# Editing a nanobody against a Streptococcus suis phage protein

The target was a phage protein from Streptococcus suis, possibly a single domain of it.

Target sequence: MKVLLYIVNALRRLNDRFEAKIEARNQYFKEVMKEFGELYDRGRAGELKLPENTLTKFAKTRNIKQVEKLNHQIKEMNGL

Starting nanobody, numbered sequentially rather than by an antibody scheme: EVQLVESGGGLVQAGGSLRLSCVASGIDLDAFNQAWYRQPPGNERDWVATIGFGGPVYADSVKGRFTVSRDNAKNTLYLQMNSLEPEDTATYYCWDFFHGIWGQGTLVTVSS

Modelled complex:
Amino acid sequence: MKVLLYIVNALRRLNDRFEAKIEARNQYFKEVMKEFGELYDRGRAGELKLPENTLTKFAKTRNIKQVEKLNHQIKEMNGL
Amino acid sequence: EVQLVESGGGLVQAGGSLRLSCVASGIDLDAFNQAWYRQPPGNERDWVATIGFGGPVYADSVKGRFTVSRDNAKNTLYLQMNSLEPEDTATYYCWDFFHGIWGQGTLVTVSS
Repeated sequence: MKVLLYIVNALRRLNDRFEAKIEARNQYFKEVMKEFGELYDRGRAGELKLPENTLTKFAKTRNIKQVEKLNHQIKEMNGL
Repeated sequence: EVQLVESGGGLVQAGGSLRLSCVASGIDLDAFNQAWYRQPPGNERDWVATIGFGGPVYADSVKGRFTVSRDNAKNTLYLQMNSLEPEDTATYYCWDFFHGIWGQGTLVTVSS
């Protein structure tokens, strides 16, 4: 009985750590993508300069690091 | 169990039309980018179209002929392909950026 309870509690703690890591990753993705949306919208409004083919570059990204690099490029061009 | 399942591929004559579907399960499609890619026989996967922030974006080779769309209520991504050419022959895959997953693909063959 005690051994089973210990095993169940250990599995629960491991699962909780996985869930927390997944949620942090999801929040980070949302923040990076939201930043792109805001930068792109400001560029369309004429408030910022955008790299050539910005929307196509974004459309072809396959991981969050590529979006981060695009956000950095936009900010750097505009002194942000 | 998160997966994307493509359907709607088949054999079609040049100039014809075909509509592909990609049904998502275990995830919602409505937050981020989804895309269609295609892999011609003996070649690498090529980007076709993306739907997401800023609206749909297309590869030059398919602009004006293909339309990507999404029905969030059905959790389904679509690719409407018109004026098909033999060069469009490929296995078509859907892709979800947020989860980093591919479907299994659906074969489209365009005969002359």

All structures and changes in binding described here were predicted, not measured.

## Trial 1: F97Y

F97Y, in the binder's CDR3, made the modelled interaction much weaker than in the starting design. Phe97 had nestled among the target's Phe29, Met33, Ile64 and Val67 and the loop from Thr61 to Asn63. With tyrosine, the complex could not be placed reliably. An added hydroxyl may be hard to accommodate in such a snug, largely nonpolar site.

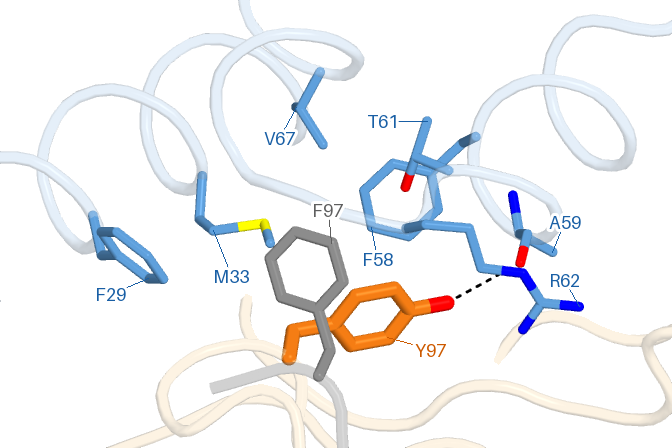
F97Y near target Phe29, Met33, Thr61 and Arg62, with the old side chain in gray, the new one in orange and target residues in blue. Dashes in these pictures mark polar contacts in a single prediction; the discussion ignores those that don't recur across predictions.

## Trial 2: G100Q

G100Q, also in CDR3, was computed to be favorable. Gly100 had made no consistent contact, whereas glutamine hydrogen-bonded to the backbone of target Arg62. Binder Phe53 also picked up target Tyr40. Loops often leave backbone groups available for pairing, and the long amide side chain probably helped by reaching one. This design became the incumbent.

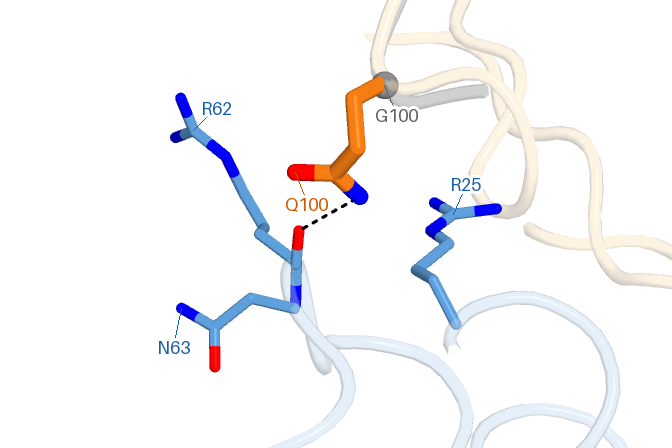
G100Q with target Arg25, Arg62 and Asn63.

## Trial 3: N33Y

The CDR1 edit N33Y was far inferior to the incumbent by the score. Asn33 had rested against target Phe58. Tyrosine kept that contact, reached Met33 and hydrogen-bonded to Thr61, but binder Phe53 lost target Tyr40 and binder Val57 lost target Thr56. The larger ring may have won its contacts by disturbing the fit around it.

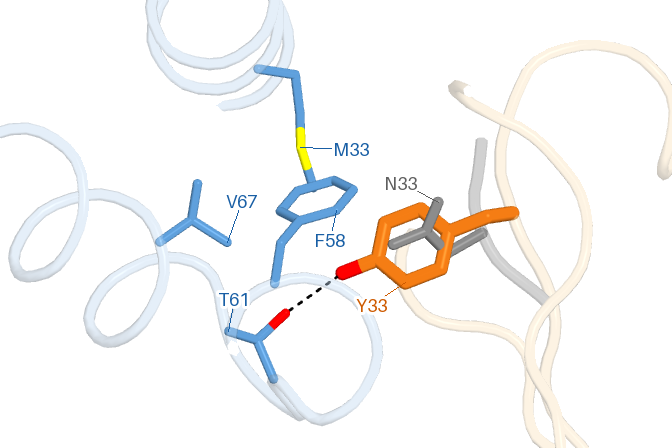
N33Y with target Met33, Phe58, Thr61 and Val67.

## Trial 4: F97Y

Tried again with Gln100 in place, F97Y greatly weakened the modelled interaction. This time the tyrosine could be located. It retained most of phenylalanine's neighbors and hydrogen-bonded to target Thr61 and the backbone of Asn63, but lost Ile64. The new bonds apparently did not repay the cost of putting a polar group into this pocket.

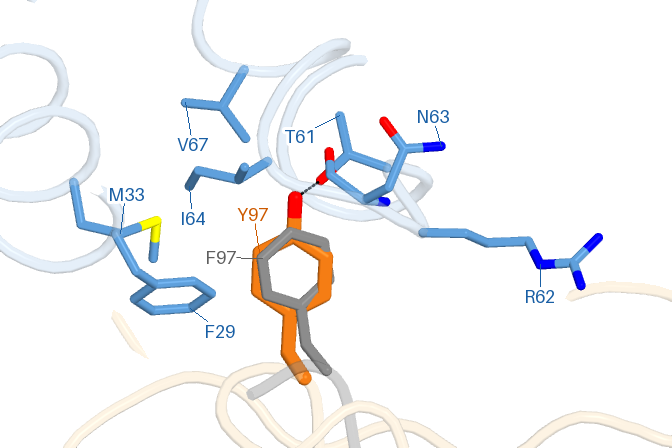
F97Y with target Phe29, Met33, Thr61 to Ile64, and Val67.

## Trial 5: F53L

F53L, in CDR2, left the modelled interaction essentially unchanged. Phe53 had spanned target Phe36, Gly37, Tyr40 and Phe58, while leucine touched only Phe58. The ring's wider reach therefore seemed to add little in this design. The incumbent kept Phe53.

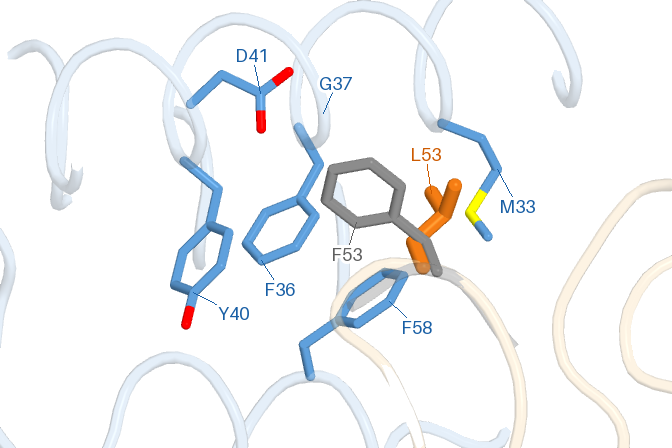
F53L with target Phe36, Gly37, Tyr40 and Phe58.

## Trial 6: F97V

F97V was computed to be highly unfavorable. Of the target residues that had surrounded phenylalanine, valine reached only Phe29, giving up Met33, Val67 and the stretch from Thr61 to Ile64. Being hydrophobic was evidently not enough, and the short side chain probably left the pocket unfilled.

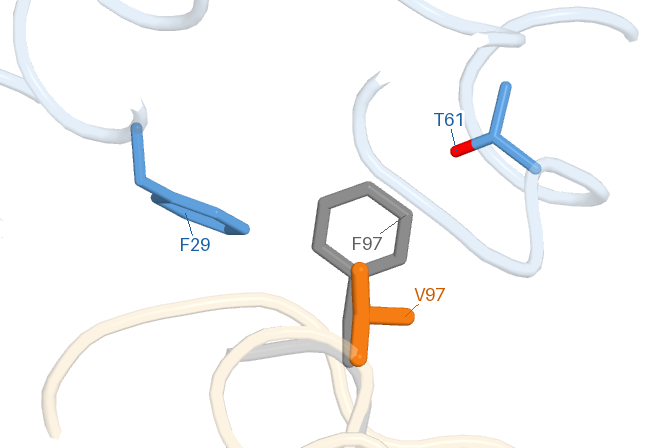
F97V with target Phe29 and Thr61, the old binder superimposed on the new pose.

## Trial 7: F98L

With F98L, in CDR3, the design was about level with the incumbent by the score. Like phenylalanine, leucine lay against target Asn26 and Phe29 and kept a backbone hydrogen bond with Arg25. Elsewhere, binder Trp47 gained target Ala59 and binder Phe53 lost target Tyr40. An aromatic ring appeared unnecessary here, but the edit was not kept.

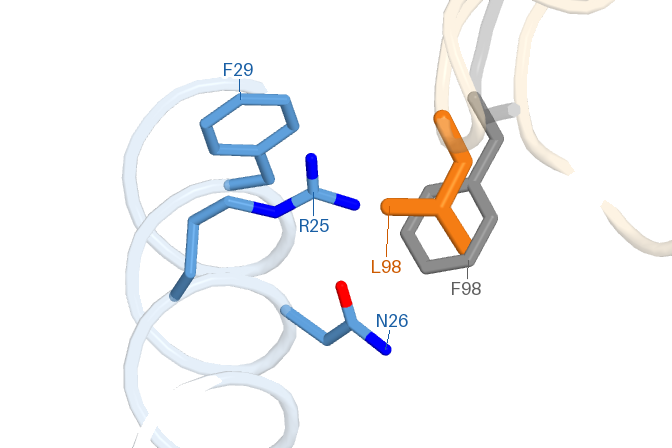
F98L with target Arg25, Asn26 and Phe29.

## Trial 8: F97G

The modelled interaction became far weaker with F97G. Glycine removed the ring that had bridged target Phe29 and Met33 to the loop around Arg62, and no dependable binding arrangement emerged. Together with the valine result, this suggested that Phe97 was an anchor, though glycine may also have loosened CDR3.

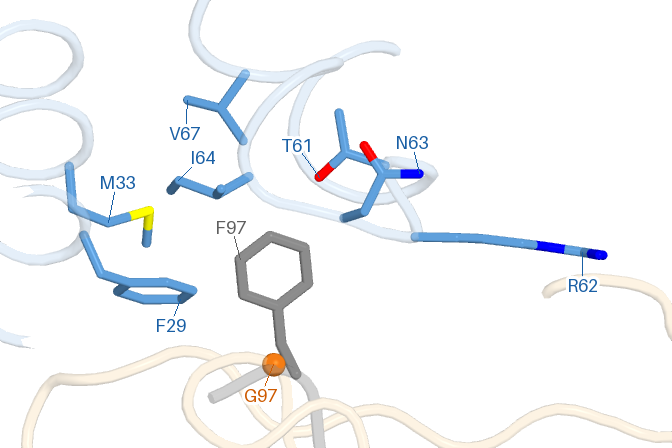
F97G with target Phe29, Met33, Thr61 to Ile64, and Val67.

## Trial 9: F98Y

F98Y was computed to be unfavorable. Tyrosine stayed against target Phe29 and formed a hydrogen bond with Asn26, but the backbone bond with Arg25 disappeared. Since leucine had been tolerated, the longer, polar-tipped ring may simply have sat less comfortably against this helix.

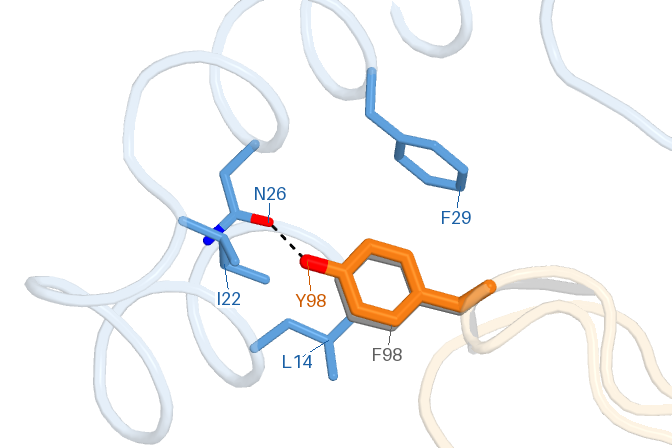
F98Y with target Leu14, Ile22, Asn26 and Phe29, the old binder superimposed on the new pose.

## Trial 10: W95E

By the score, W95E at the base of CDR3 was greatly inferior. Trp95 had lain against target Arg62, as had the binder's framework residues Tyr37 and Trp102. Glutamate might have been expected to form a salt bridge, yet it only grazed the arginine. A broad aromatic face, which can support both the aliphatic stem and the charged tip of arginine, seemed to suit this spot better than an opposite charge.

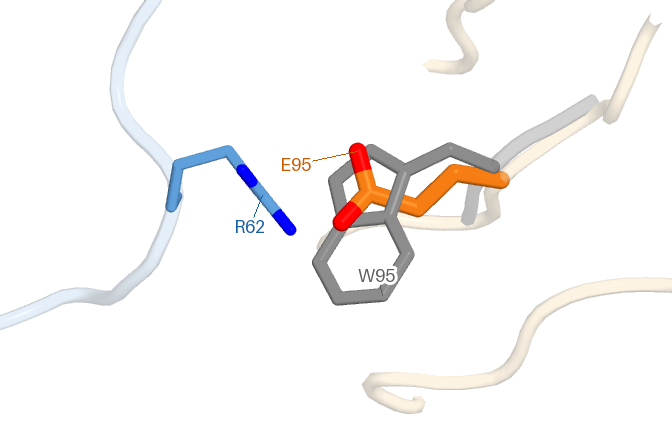
W95E with target Arg62.

## Trial 11: V57Y

V57Y, in CDR2, weakened the modelled interaction sharply. Val57 had fitted against target Leu55, Thr56 and Ala59, and with tyrosine the binder's placement became uncertain. This helical surface probably left too little room for a large ring.

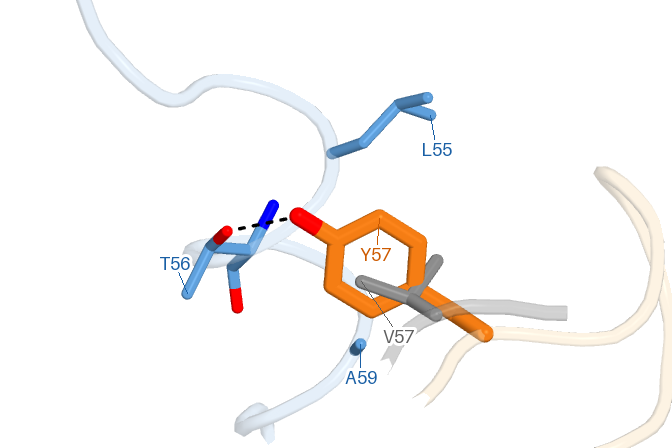
V57Y with target Leu55, Thr56 and Ala59.

## Trial 12: F98G

F98G was computed to be roughly neutral. Glycine just brushed target Phe29, giving up the Asn26 contact and the backbone bond with Arg25. Binder Phe32 took up target Asn26 and binder Trp47 gained Ala59, while binder Phe53 and Val57 lost Tyr40 and Thr56, respectively. Neither the ring at position 98 nor its backbone bond seemed essential, so loss of that bond alone could hardly explain the tyrosine result. The incumbent stayed.

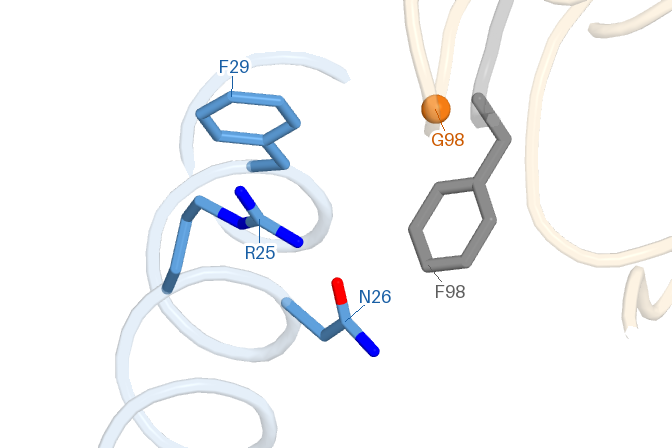
F98G with target Arg25, Asn26 and Phe29.

## Trial 13: N33D

N33D proved far inferior by the score. Aspartate is almost the same size as the asparagine that had touched target Phe58, yet the model gave no trustworthy arrangement for the complex. The likely difficulty was charge, since a carboxylate is costly to shield from water beside nonpolar residues such as target Phe58 and Met33.

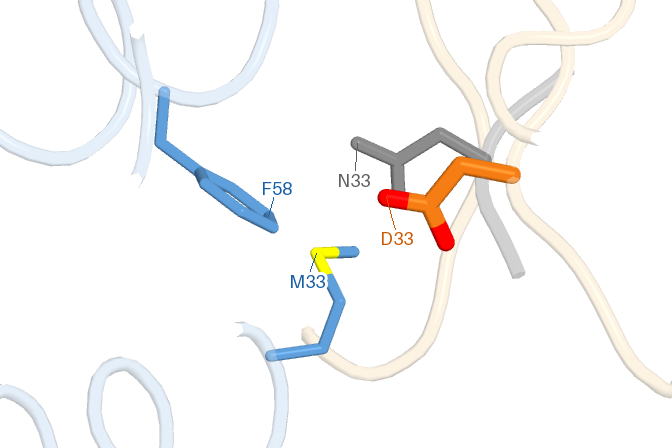
N33D with target Met33 and Phe58, the variant superimposed on the earlier design's pose.

## Trial 14: T50K

The computed effect of T50K, in CDR2, was strongly unfavorable. Thr50 had touched target Ala59 and hydrogen-bonded to its backbone. With lysine, the binder could not be positioned with confidence. A long, charged side chain probably could not reproduce that short-range fit, though size and charge were not tested separately.

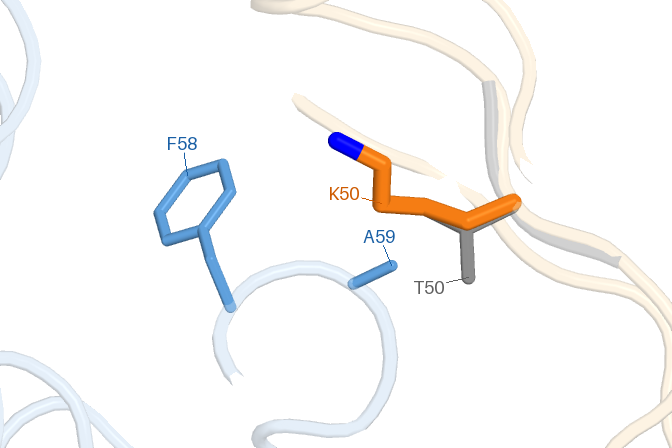
T50K with target Phe58 and Ala59, the variant superimposed on the earlier design's pose.

## Trial 15: V57M

V57M made the modelled interaction much weaker. Methionine touched the same target residues as valine, namely Leu55, Thr56 and Ala59, so the contacts did not explain the loss. Taken with tyrosine, the result suggested a preference for a compact side chain at binder position 57.

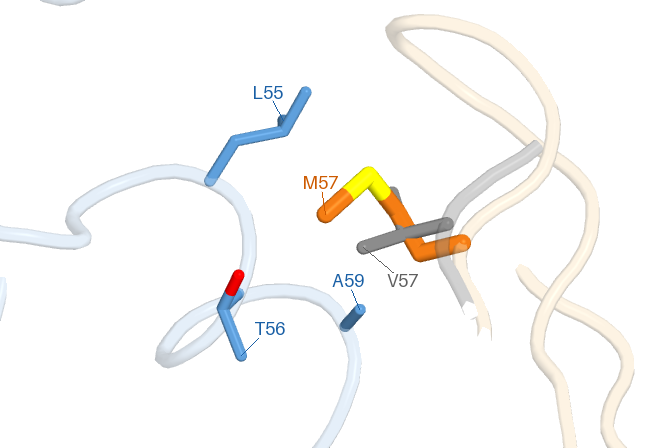
V57M with target Leu55, Thr56 and Ala59.

## Trial 16: Q100L

Q100L was computed to be very unfavorable. Leucine leaned on target Asn63 but could not replace glutamine's hydrogen bond to the Arg62 backbone, and a new contact between binder Trp47 and target Ala59 did not compensate. This supported the idea that glutamine had helped through its polar amide, not merely by adding bulk.

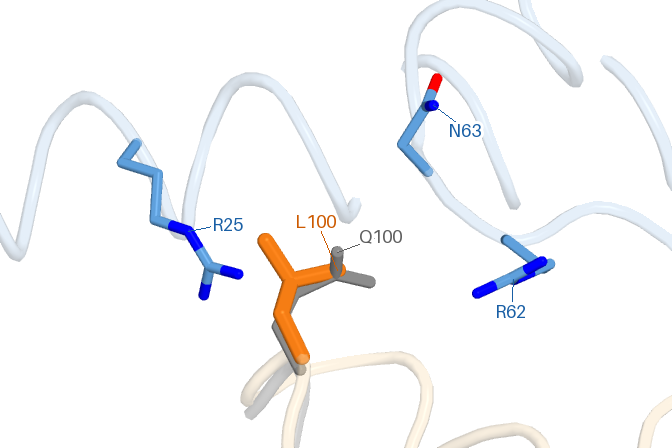
Q100L with target Arg25, Arg62 and Asn63.

## Trial 17: F98V

With F98V, the modelled interaction became much stronger. Valine kept target Asn26 and reached Lys30, while giving up Phe29 and the backbone bond with Arg25. The neighbors shifted too. Binder Phe32 traded target Phe29 for Lys34, binder Asn33 and Phe53 both gained target Met33, and Phe53 left Phe36 and Tyr40.

Leucine and glycine had changed little, so simply shrinking the side chain could not account for the gain. Valine's short, branched shape may have let the loops settle differently along the target helix. This design, carrying both G100Q and F98V, became the incumbent.

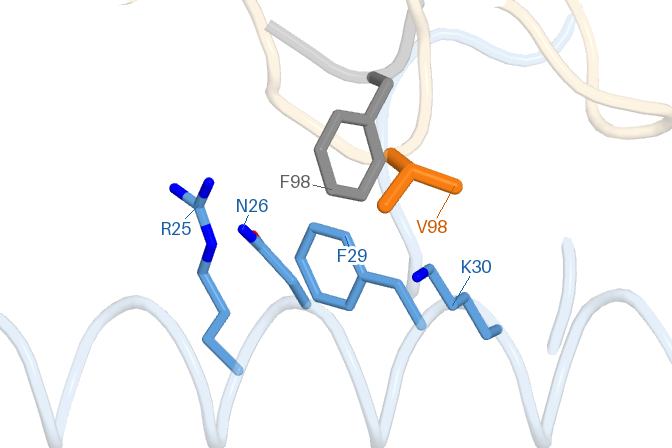
F98V with target Arg25, Asn26, Phe29 and Lys30.

## Trial 18: F97Y

On the Val98 background, F97Y was far inferior by the score. Tyrosine kept target Met33 and Thr61 and hydrogen-bonded to the backbones of Ala59 and Thr61, but lost Arg62, Asn63, Ile64 and Val67. The hydroxyl seemed to find its partners at the expense of the ring's seat in the pocket.

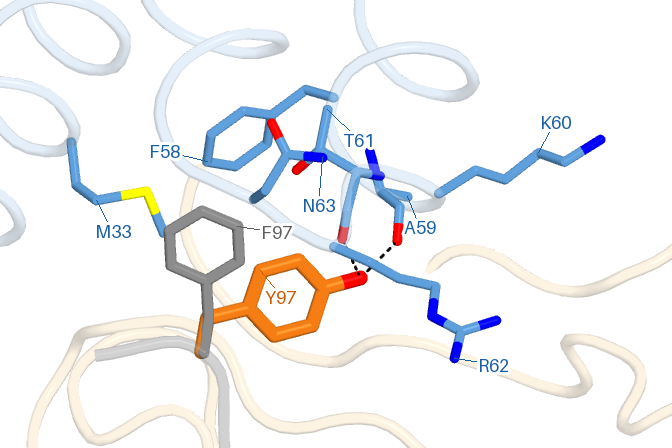
F97Y with target Met33 and the stretch from Phe58 to Asn63.

## Trial 19: F32Y

F32Y, in CDR1, made no appreciable difference to the modelled interaction. Phe32 had lain along target Lys30, Met33 and Lys34, and tyrosine kept all but Lys34. The hydroxyl was probably tolerated because this lysine-flanked surface is more open to water than the pocket around binder Phe97. The incumbent kept Phe32.

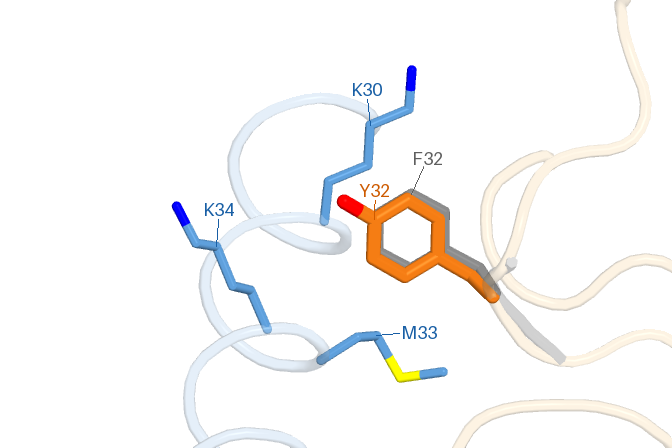
F32Y with target Lys30, Met33 and Lys34.

## The final design

The best design overall came from trial 17 and combined G100Q with F98V. It was far superior to the start by the score, and its interface was predicted with confidence. In that model, binder His99 made a backbone hydrogen bond with target Arg25, while binder Gln100 lay against target Arg25 and Phe29 and kept its bond to the Arg62 backbone.

Final sequence: EVQLVESGGGLVQAGGSLRLSCVASGIDLDAFNQAWYRQPPGNERDWVATIGFGGPVYADSVKGRFTVSRDNAKNTLYLQMNSLEPEDTATYYCWDFVHQIWGQGTLVTVSS

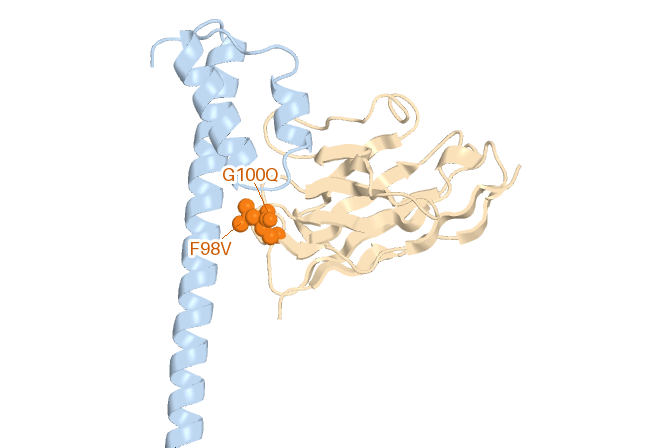
The whole final complex, with the target in pale blue, the binder in pale orange and the side chains that differ from the start as orange spheres.

## What this target wants from a binder

The predictions favor phenylalanine at binder position 97, filling the pocket formed by target Met33, Val67 and Thr61 to Ile64. Smaller residues and tyrosine were all computed to be much worse. Around target Arg62, they favor tryptophan at binder position 95 and a glutamine at 100 that can hydrogen-bond to the backbone.

Along the target helix from Leu55 to Ala59, the predictions favor compact, uncharged binder residues: Asn33, Thr50 and Val57. At binder position 98, facing target Asn26 and Lys30, valine was the best residue tried. Binder positions 32 and 53 looked more forgiving, accepting tyrosine and leucine, respectively.

The predictions argue against added bulk at binder positions 33 and 57, the charged residues tried at 33, 50 and 95, tyrosine at 97 or 98, and leucine at 100. Extra hydrogen bonds were not enough in themselves, since every tyrosine that gained one still weakened the modelled interaction.